# Reading the interface of a polyketide cyclase minibinder

The surface covered by this binder lies on a polyketide cyclase from Mycobacteriales. It is mostly helical, running from tryptophans through aliphatic side chains to a polar end, with strand and loop residues alongside. The 72-residue minibinder lays its second helix across it.

Target sequence: MIEMEREVTTAVAPDRVFDYLSDFTTTEQWEPATVRTVRISGDGGVGTRYANTSRFAGRTSDLEYEVLGVTPGRSIQLRGHNDSLIAHDIITVTPCEGGSKVTYRIEFAFQGWLRWAEPILRIPVGSLMDNGVRGLQRELAKL

Starting binder sequence: SLKKLAQLIRTIIRAGARIYELVVDYLRKEPKSEEDAHELEDAFIEKVASVLLTVVEALYNYEQYVKREAQQ

Backbone model:
Amino acid sequence: MIEMEREVTTAVAPDRVFDYLSDFTTTEQWEPATVRTVRISGDGGVGTRYANTSRFAGRTSDLEYEVLGVTPGRSIQLRGHNDSLIAHDIITVTPCEGGSKVTYRIEFAFQGWLRWAEPILRIPVGSLMDNGVRGLQRELAKL
Amino acid sequence: SLKKLAQLIRTIIRAGARIYELVVDYLRKEPKSEEDAHELEDAFIEKVASVLLTVVEALYNYEQYVKREAQQ
Repeated sequence: MIEMEREVTTAVAPDRVFDYLSDFTTTEQWEPATVRTVRISGDGGVGTRYANTSRFAGRTSDLEYEVLGVTPGRSIQLRGHNDSLIAHDIITVTPCEGGSKVTYRIEFAFQGWLRWAEPILRIPVGSLMDNGVRGLQRELAKL
Repeated sequence: SLKKLAQLIRTIIRAGARIYELVVDYLRKEPKSEEDAHELEDAFIEKVASVLLTVVEALYNYEQYVKREAQQ
């Protein structure tokens, strides 16, 4: 399993940051690897489902995400899956002096032959997370 | 049996050649800015990872083939 966590700080108020990030379709705006994220069902609360298409390591993959938990204004957890991957995304927004701190944690569990590739996959996953941080900083500055 | 092993070896040799090309191409480039450096690095990482994943998949498939042969 690959576990990684990154932090982003912004001058934007925590409630506005959380409202933006709790809508997973915004990954189209801030996450460069995302080709498309569409809400399939739900209103953003627990049980909301999204269809995601992402490009990674020269490959395109489709995942279905479900919101597993929401602490309003504070955190949201999603579980994504397909035949090759189970992903957990945990987004936490914490007030701090001058704005907000966003903590974005991922946990990727690979299936089948991709388990053999896990040591190699840490590098491009790290790059994906770093690119996501830069994208998020840019988009949060526009709020 | 020998045909499958030859196919695996050819895949590994082609992957090595491709990675060498990618490394040489990456090292020859001079980034024009910090953002350009990030783009060049990201492209390099993506291409090398793609090649390595192809090798891992081939190794996995060969191991599955050998397991099936051992069960006969």

All structures and binding effects here are computed, and none has been checked by experiment. Each mutant is made from and compared with the template, the best design up to that point. Swaps are always in the binder.

## E63H

Binder E63, late in the second helix, rests against target W116. What does histidine do in its place?

The mutant is expected to be a stronger binder and becomes the template. H63 meets the same tryptophan, and its largely neutral ring probably suits the indole better than a carboxylate does.

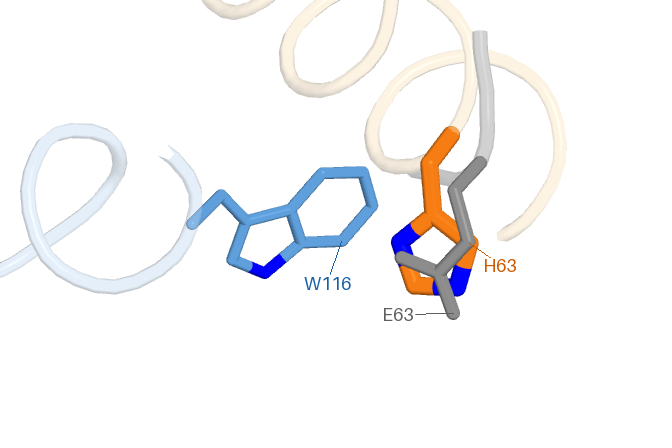
E63H beside target W116, with the old side chain gray, the new one orange and the target's residues blue. The close-ups each come from a single predicted structure, whose polar contacts are dashed; a bond that most other predictions lack is treated as absent in the text.

## D42S

Toward the other end of the helix, binder D42 hydrogen bonds to target N131. How does a smaller, uncharged serine compare?

A stronger binder is predicted, so S42 joins H63 in the template. Serine keeps the bond, while binder E35 gains a salt bridge to target R134 and binder I45 reaches target S127. The smaller side chain may let this end settle more snugly.

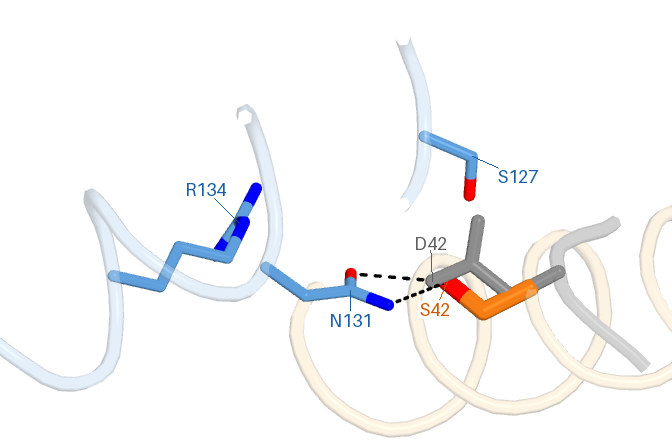
D42S with target S127, N131 and R134.

## E46V and T54E

Binder E46 lies against target F56 and hydrogen bonds to the backbone of target A57, while binder T54 only grazes target R59. What follows from valine at 46 and glutamate at 54?

This mutant is expected to be a much weaker binder and is set aside. V46 merely brushes target S127, E54 still hardly meets R59, and binder E35 and H38 lose contacts at the target's polar end. Valine may be too short to reach F56, though the pairing leaves each swap's share unknown.

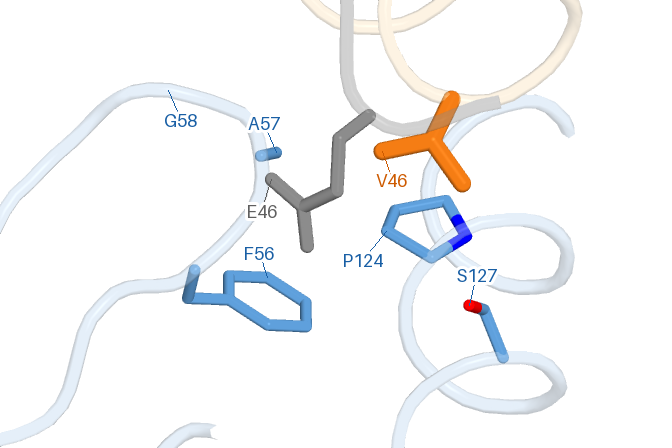
E46V with target F56, A57, P124 and S127.

## E46I

The template's E46 still touches target F56 and A57. What if it alone changes, to isoleucine?

The prediction is a weaker binder, so E46 stays. I46 leans on target P124 instead, and binder E35 and H38 again lose contacts at the polar end. Like valine, isoleucine branches close to the backbone, which may suit the helix poorly and limit its reach toward F56.

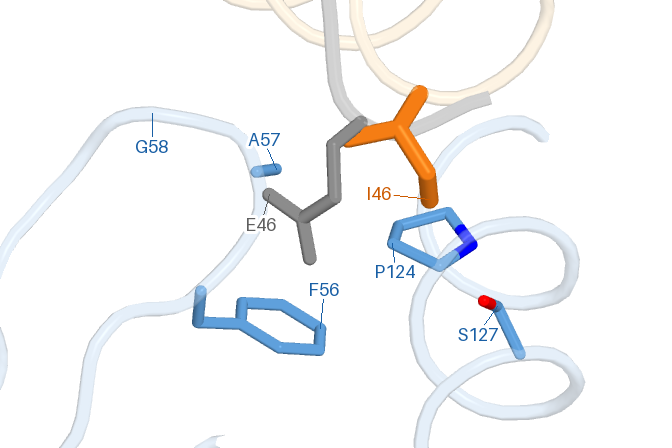
E46I with target F56, A57, P124 and S127.

## L53V

Midway along the interface, binder L53 nestles among target R59, W113 and L121. How does valine fare here?

It is expected to make a weaker binder, and leucine is retained. V53 has the same partners, but binder S50 no longer rests on target A57. The shorter side chain probably fills the space less completely.

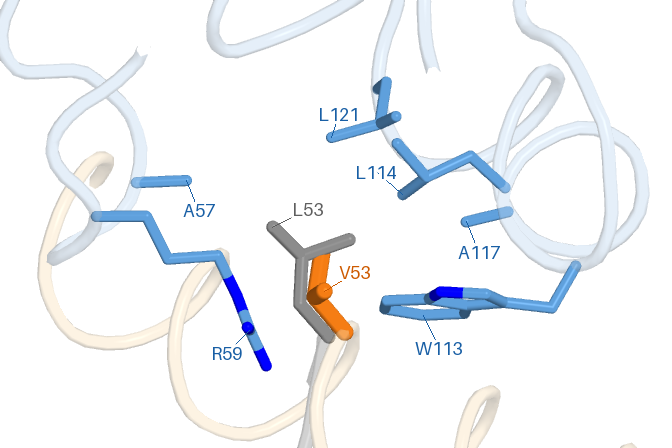
L53V among target A57, R59, W113 and L121.

## V56L and L59V

Binder V56 sits against target W113, W116 and A117, and binder L59 also meets W116. What happens when the two exchange side chains?

The mutant is expected to be a weaker binder, and neither swap is kept. L56 retains its partners, V59 scarcely reaches W116, and binder S50 loses its packing against target A57. Crowding at 56, thinner coverage at 59, or both could be responsible.

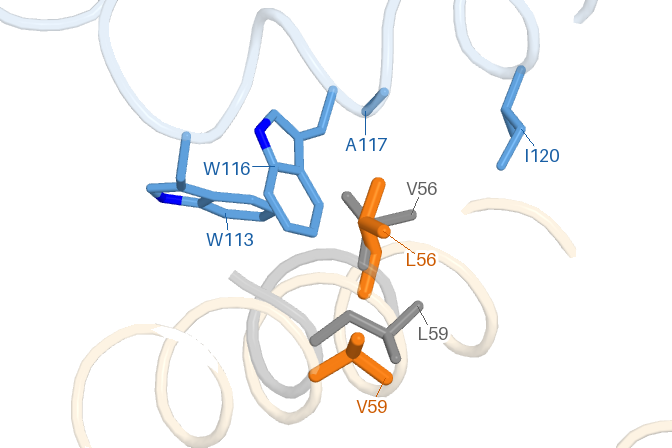
V56L and L59V with target W113, W116, A117 and I120.

## H63F

Binder H63 lies against target W116. Does phenylalanine's more hydrophobic ring change anything?

Predicted binding is about the same, so histidine remains. F63 also contacts W116, suggesting that either flat ring serves and that histidine's nitrogens add little.

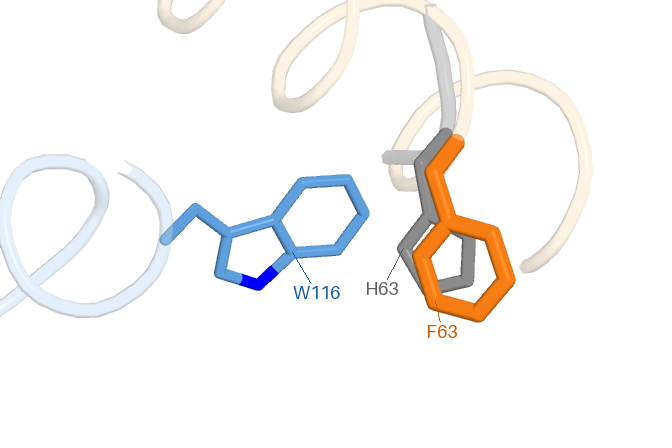
H63F beside target W116.

## S50M and L53F

Binder S50 touches target A57 and hydrogen bonds to its backbone, while binder L53 contacts target R59, W113 and L121. What comes of enlarging both, to methionine and phenylalanine?

A far weaker binder is expected, and the template stands. The mutant cannot be placed reliably on the target, so its contacts are unknown. Excess bulk is a plausible cause, but neither swap can be singled out.

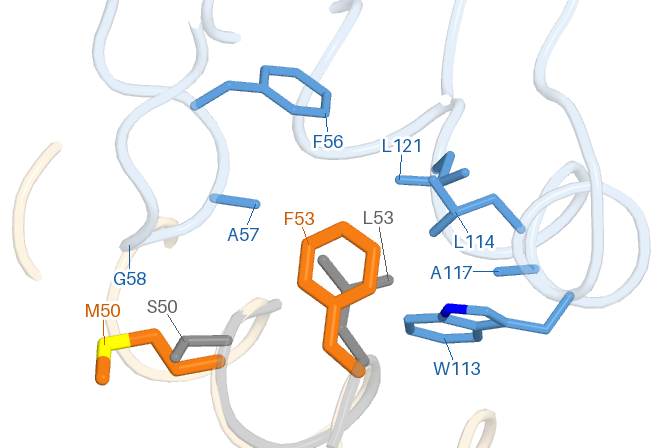
S50M and L53F with target F56, A57, W113 and L121.

## Y60R

Binder Y60 covers target G112, W113 and W116. How does arginine, which can also stack on aromatic rings, compare?

The mutant is expected to be a weaker binder, so tyrosine stays. R60 keeps only W113. Binder S50 gains hydrogen bonds to target R59, but binder L52 and L53 lose target I120 and W113, respectively. Tyrosine's broad ring may help seat the helix along this hydrophobic stretch.

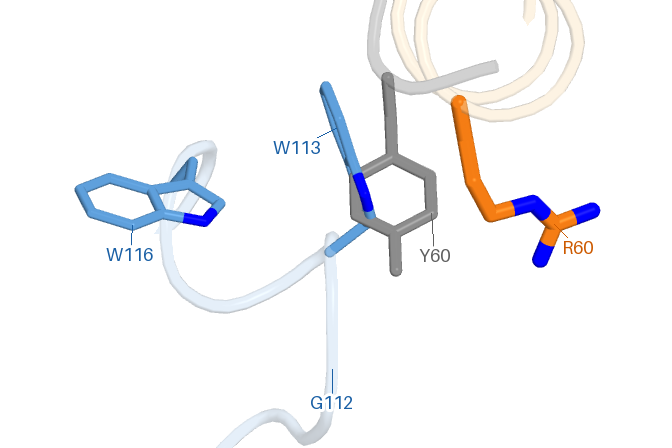
Y60R with target G112, W113 and W116.

## E57V

Binder E57 forms a salt bridge with target R59 and lies along target W113. What is the effect of a nonpolar valine?

The expected result is a much weaker binder, and E57 is kept. No dependable bound arrangement emerges. Valine removes both charge and reach and is less comfortable in a helix, so several costs may add up.

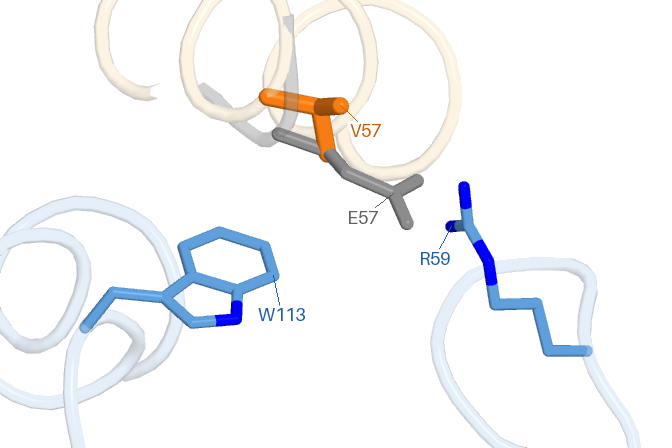
E57V with target R59 and W113.

## H38R

Early in the second helix, binder H38 hydrogen bonds to target N131 and R134 and rests against the latter. What does arginine do there?

It is expected to give a comparable binder, leaving the template unchanged. R38 still touches R134, bringing like charges together, and binder E35 loses its salt bridge to that residue. These contacts do not explain why the outcome holds steady.

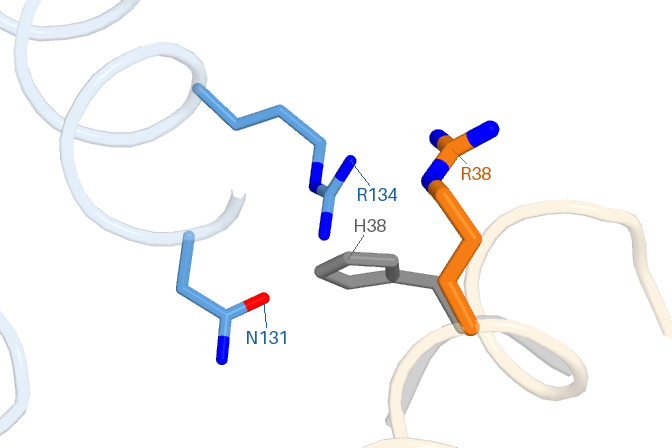
H38R with target N131 and R134.

## L53D

Binder L53 has target R59 as a neighbor, along with target W113 and L121. How does a negatively charged aspartate fare in that mixed setting?

This mutant is expected to be a far weaker binder and is dropped. Its position on the target is uncertain. Stripping water from a carboxylate beside W113 and L121 probably costs more than any pairing with R59 could return.

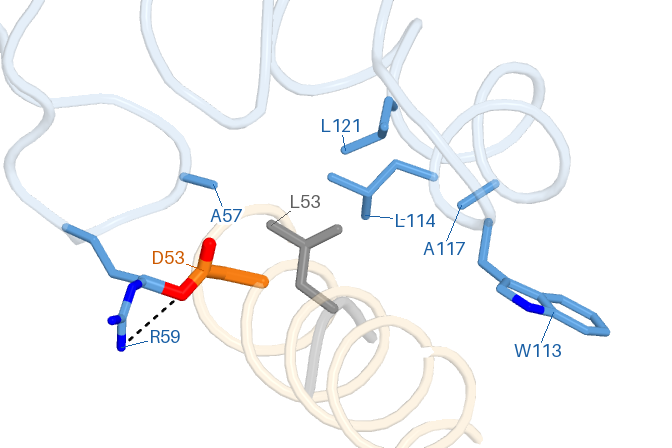
L53D among target R59, W113, A117 and L121.

## E46M and S50N

Binder E46 and S50 both hydrogen bond to the backbone of target A57, and they rest on target F56 and A57, respectively. What happens with methionine at 46 and asparagine at 50?

The mutant is expected to be a stronger binder, and both swaps enter the template. M46 spans target F56, A57, P124, S127 and L128. N50 stays against A57 and hydrogen bonds to target R59, as binder T54 now does too.

The salt bridges of binder E35 and E57 disappear, as does binder H38's bond to target R134, so none seems indispensable. Flexible hydrophobic packing and the new hydrogen bonds may outweigh those losses, although the credit cannot be divided between the swaps.

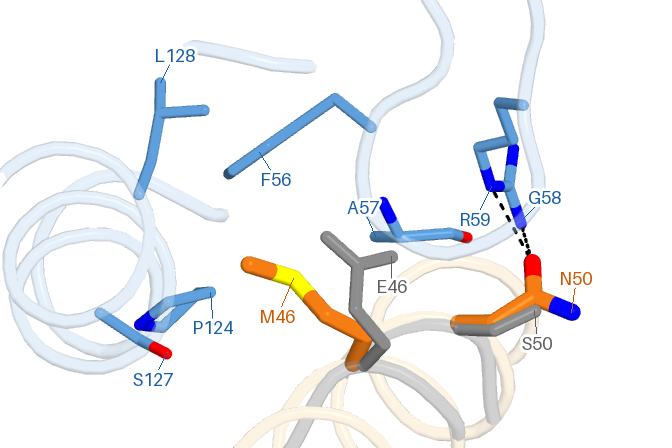
E46M and S50N with target F56, A57, R59, P124, S127 and L128.

## E35R and Y60R

Binder E35 now only skims target R134, while binder Y60 lies across target W113 and W116. What if both become arginine?

A weaker binder is predicted, and neither swap is carried forward. R35 finds no stable partner, and R60 holds only W113. Binder L52, L53 and V56 lose target I120, W113 and W116, respectively. The resemblance to Y60R alone suggests that removing tyrosine accounts for at least part of the decline.

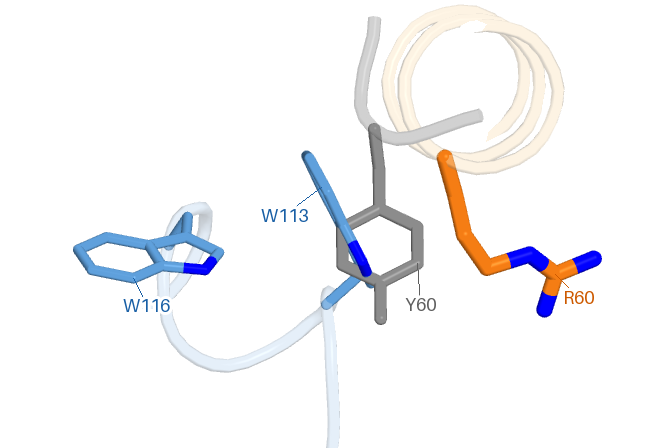
Y60R with target W113 and W116.

## N50E

Binder N50 touches target A57 and hydrogen bonds to target R59. How does glutamate compare?

The mutant is expected to bind about equally well, so N50 stays. E50 lies against target A57 and G58. The hydrogen bonds from binder positions 50 and 54 to R59 vanish, but binder E57 regains its salt bridge there. R59 can apparently be satisfied in more than one way.

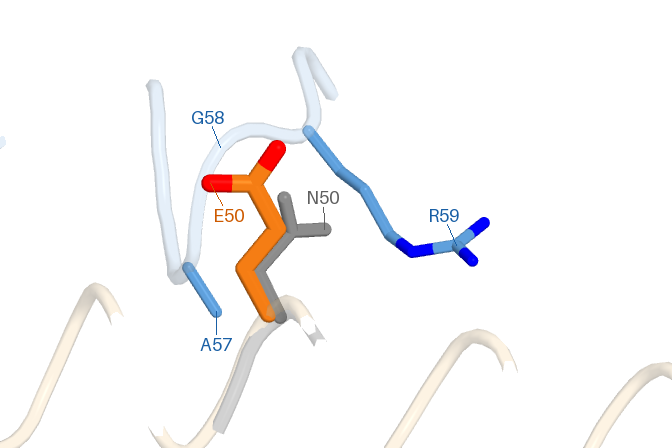
N50E with target A57, G58 and R59.

## A49M and L52P

Within the second helix, binder A49 meets target P124 and binder L52 meets target I120. What do methionine at 49 and proline at 52 bring?

Together they are expected to make a much weaker binder, and the template is unchanged. M49 adds target I123 and P52 still touches I120, but binder H38 and S42 lose contacts at the polar end. Proline lacks the backbone hydrogen a helix uses and may distort it, though methionine's bulk could also contribute.

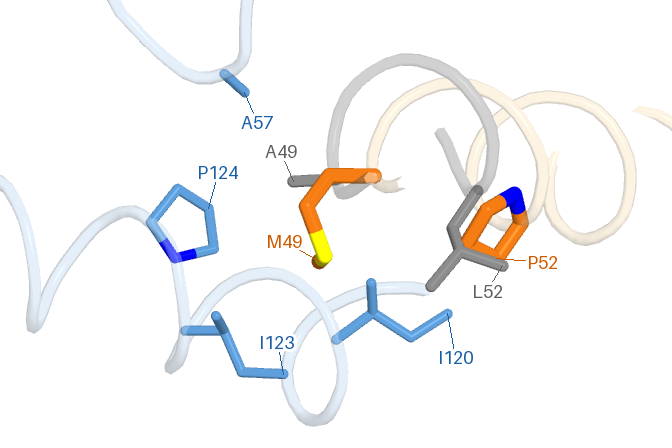
A49M and L52P with target A57, I120, I123 and P124.

## L22I

Binder L22 belongs to the first helix and has no lasting contact with the target. Does its isomer isoleucine make a difference?

A similar binder is expected, and L22 is retained. I22 also stays clear of the target, which probably explains the tolerance. Binder H38 gains a hydrogen bond to target R134 and binder Y60 reaches target G112, without evident benefit.

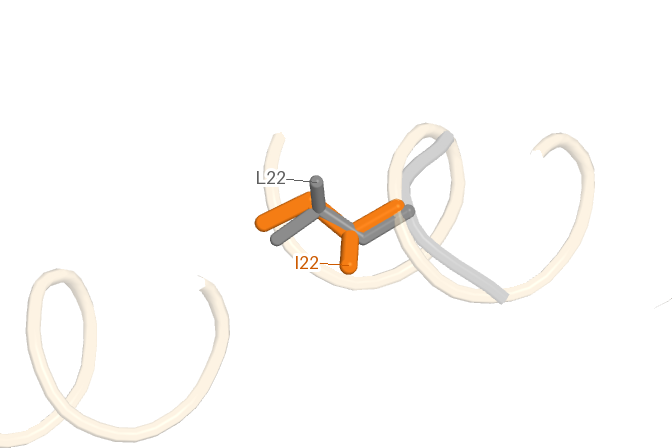
L22I, with no target residue close enough to be drawn.

## L53Q and Y60E

Binder L53 contacts target R59, W113 and L121, and binder Y60 contacts target W113 and W116. What results from glutamine at 53 and glutamate at 60?

The mutant is expected to be a far weaker binder and is not kept. Its placement is too uncertain to assign contacts. Both swaps put strongly polar groups where the template offers hydrophobic surface to the tryptophans, a likely mismatch whose separate costs are unknown.

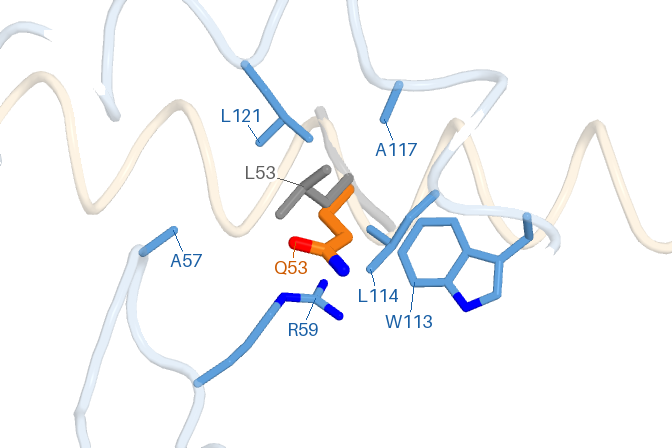
L53Q, laid onto the earlier design's pose, with target R59, W113 and L121.

## The best design

The top design carries D42S, E46M, S50N and E63H. It is expected to be a much stronger binder than the start, and its interface is modeled with confidence.

Final binder sequence: SLKKLAQLIRTIIRAGARIYELVVDYLRKEPKSEEDAHELESAFIMKVANVLLTVVEALYNYHQYVKREAQQ

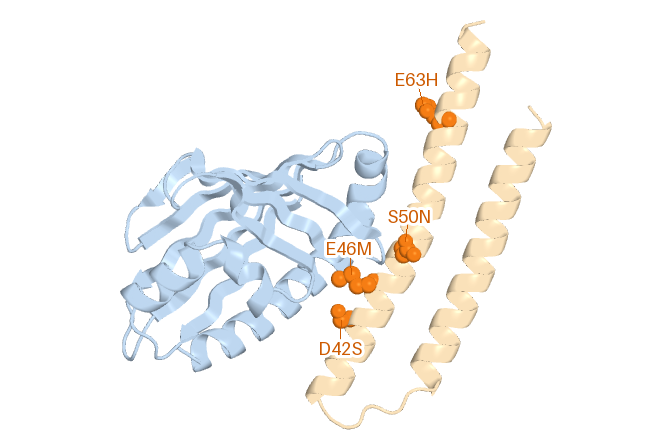
The whole final complex, with the target pale blue, the binder pale orange and the side chains that differ from the start as orange spheres.

## What this target wants from a binder

The predictions favor an unbroken helix with a closely fitted hydrophobic face. Binder I45, A49 and L52 follow the target from S127 to I120, while binder L53 and V56 meet the area around target W113. Leucine fares best of the residues tried at 53. Beside the tryptophans, rings are preferred: tyrosine at binder position 60, and histidine or phenylalanine at 63.

Near the target's A57 loop, the favored pairing is a flexible methionine at binder position 46 with asparagine or glutamate at 50. Glutamate is preferred to valine at binder position 57, where it touches target W113 even without its salt bridge. At the polar end, a small, neutral serine at 42 suits target S127 and N131, while position 38 accepts histidine or arginine.

The predictions argue against beta-branched residues at binder position 46, a shorter or charged side chain at 53, and arginine at 60. With less certainty about the individual swaps, they also disfavor enlarging 50 and 53 together, exchanging the side chains at 56 and 59, and combining methionine at 49 with proline at 52.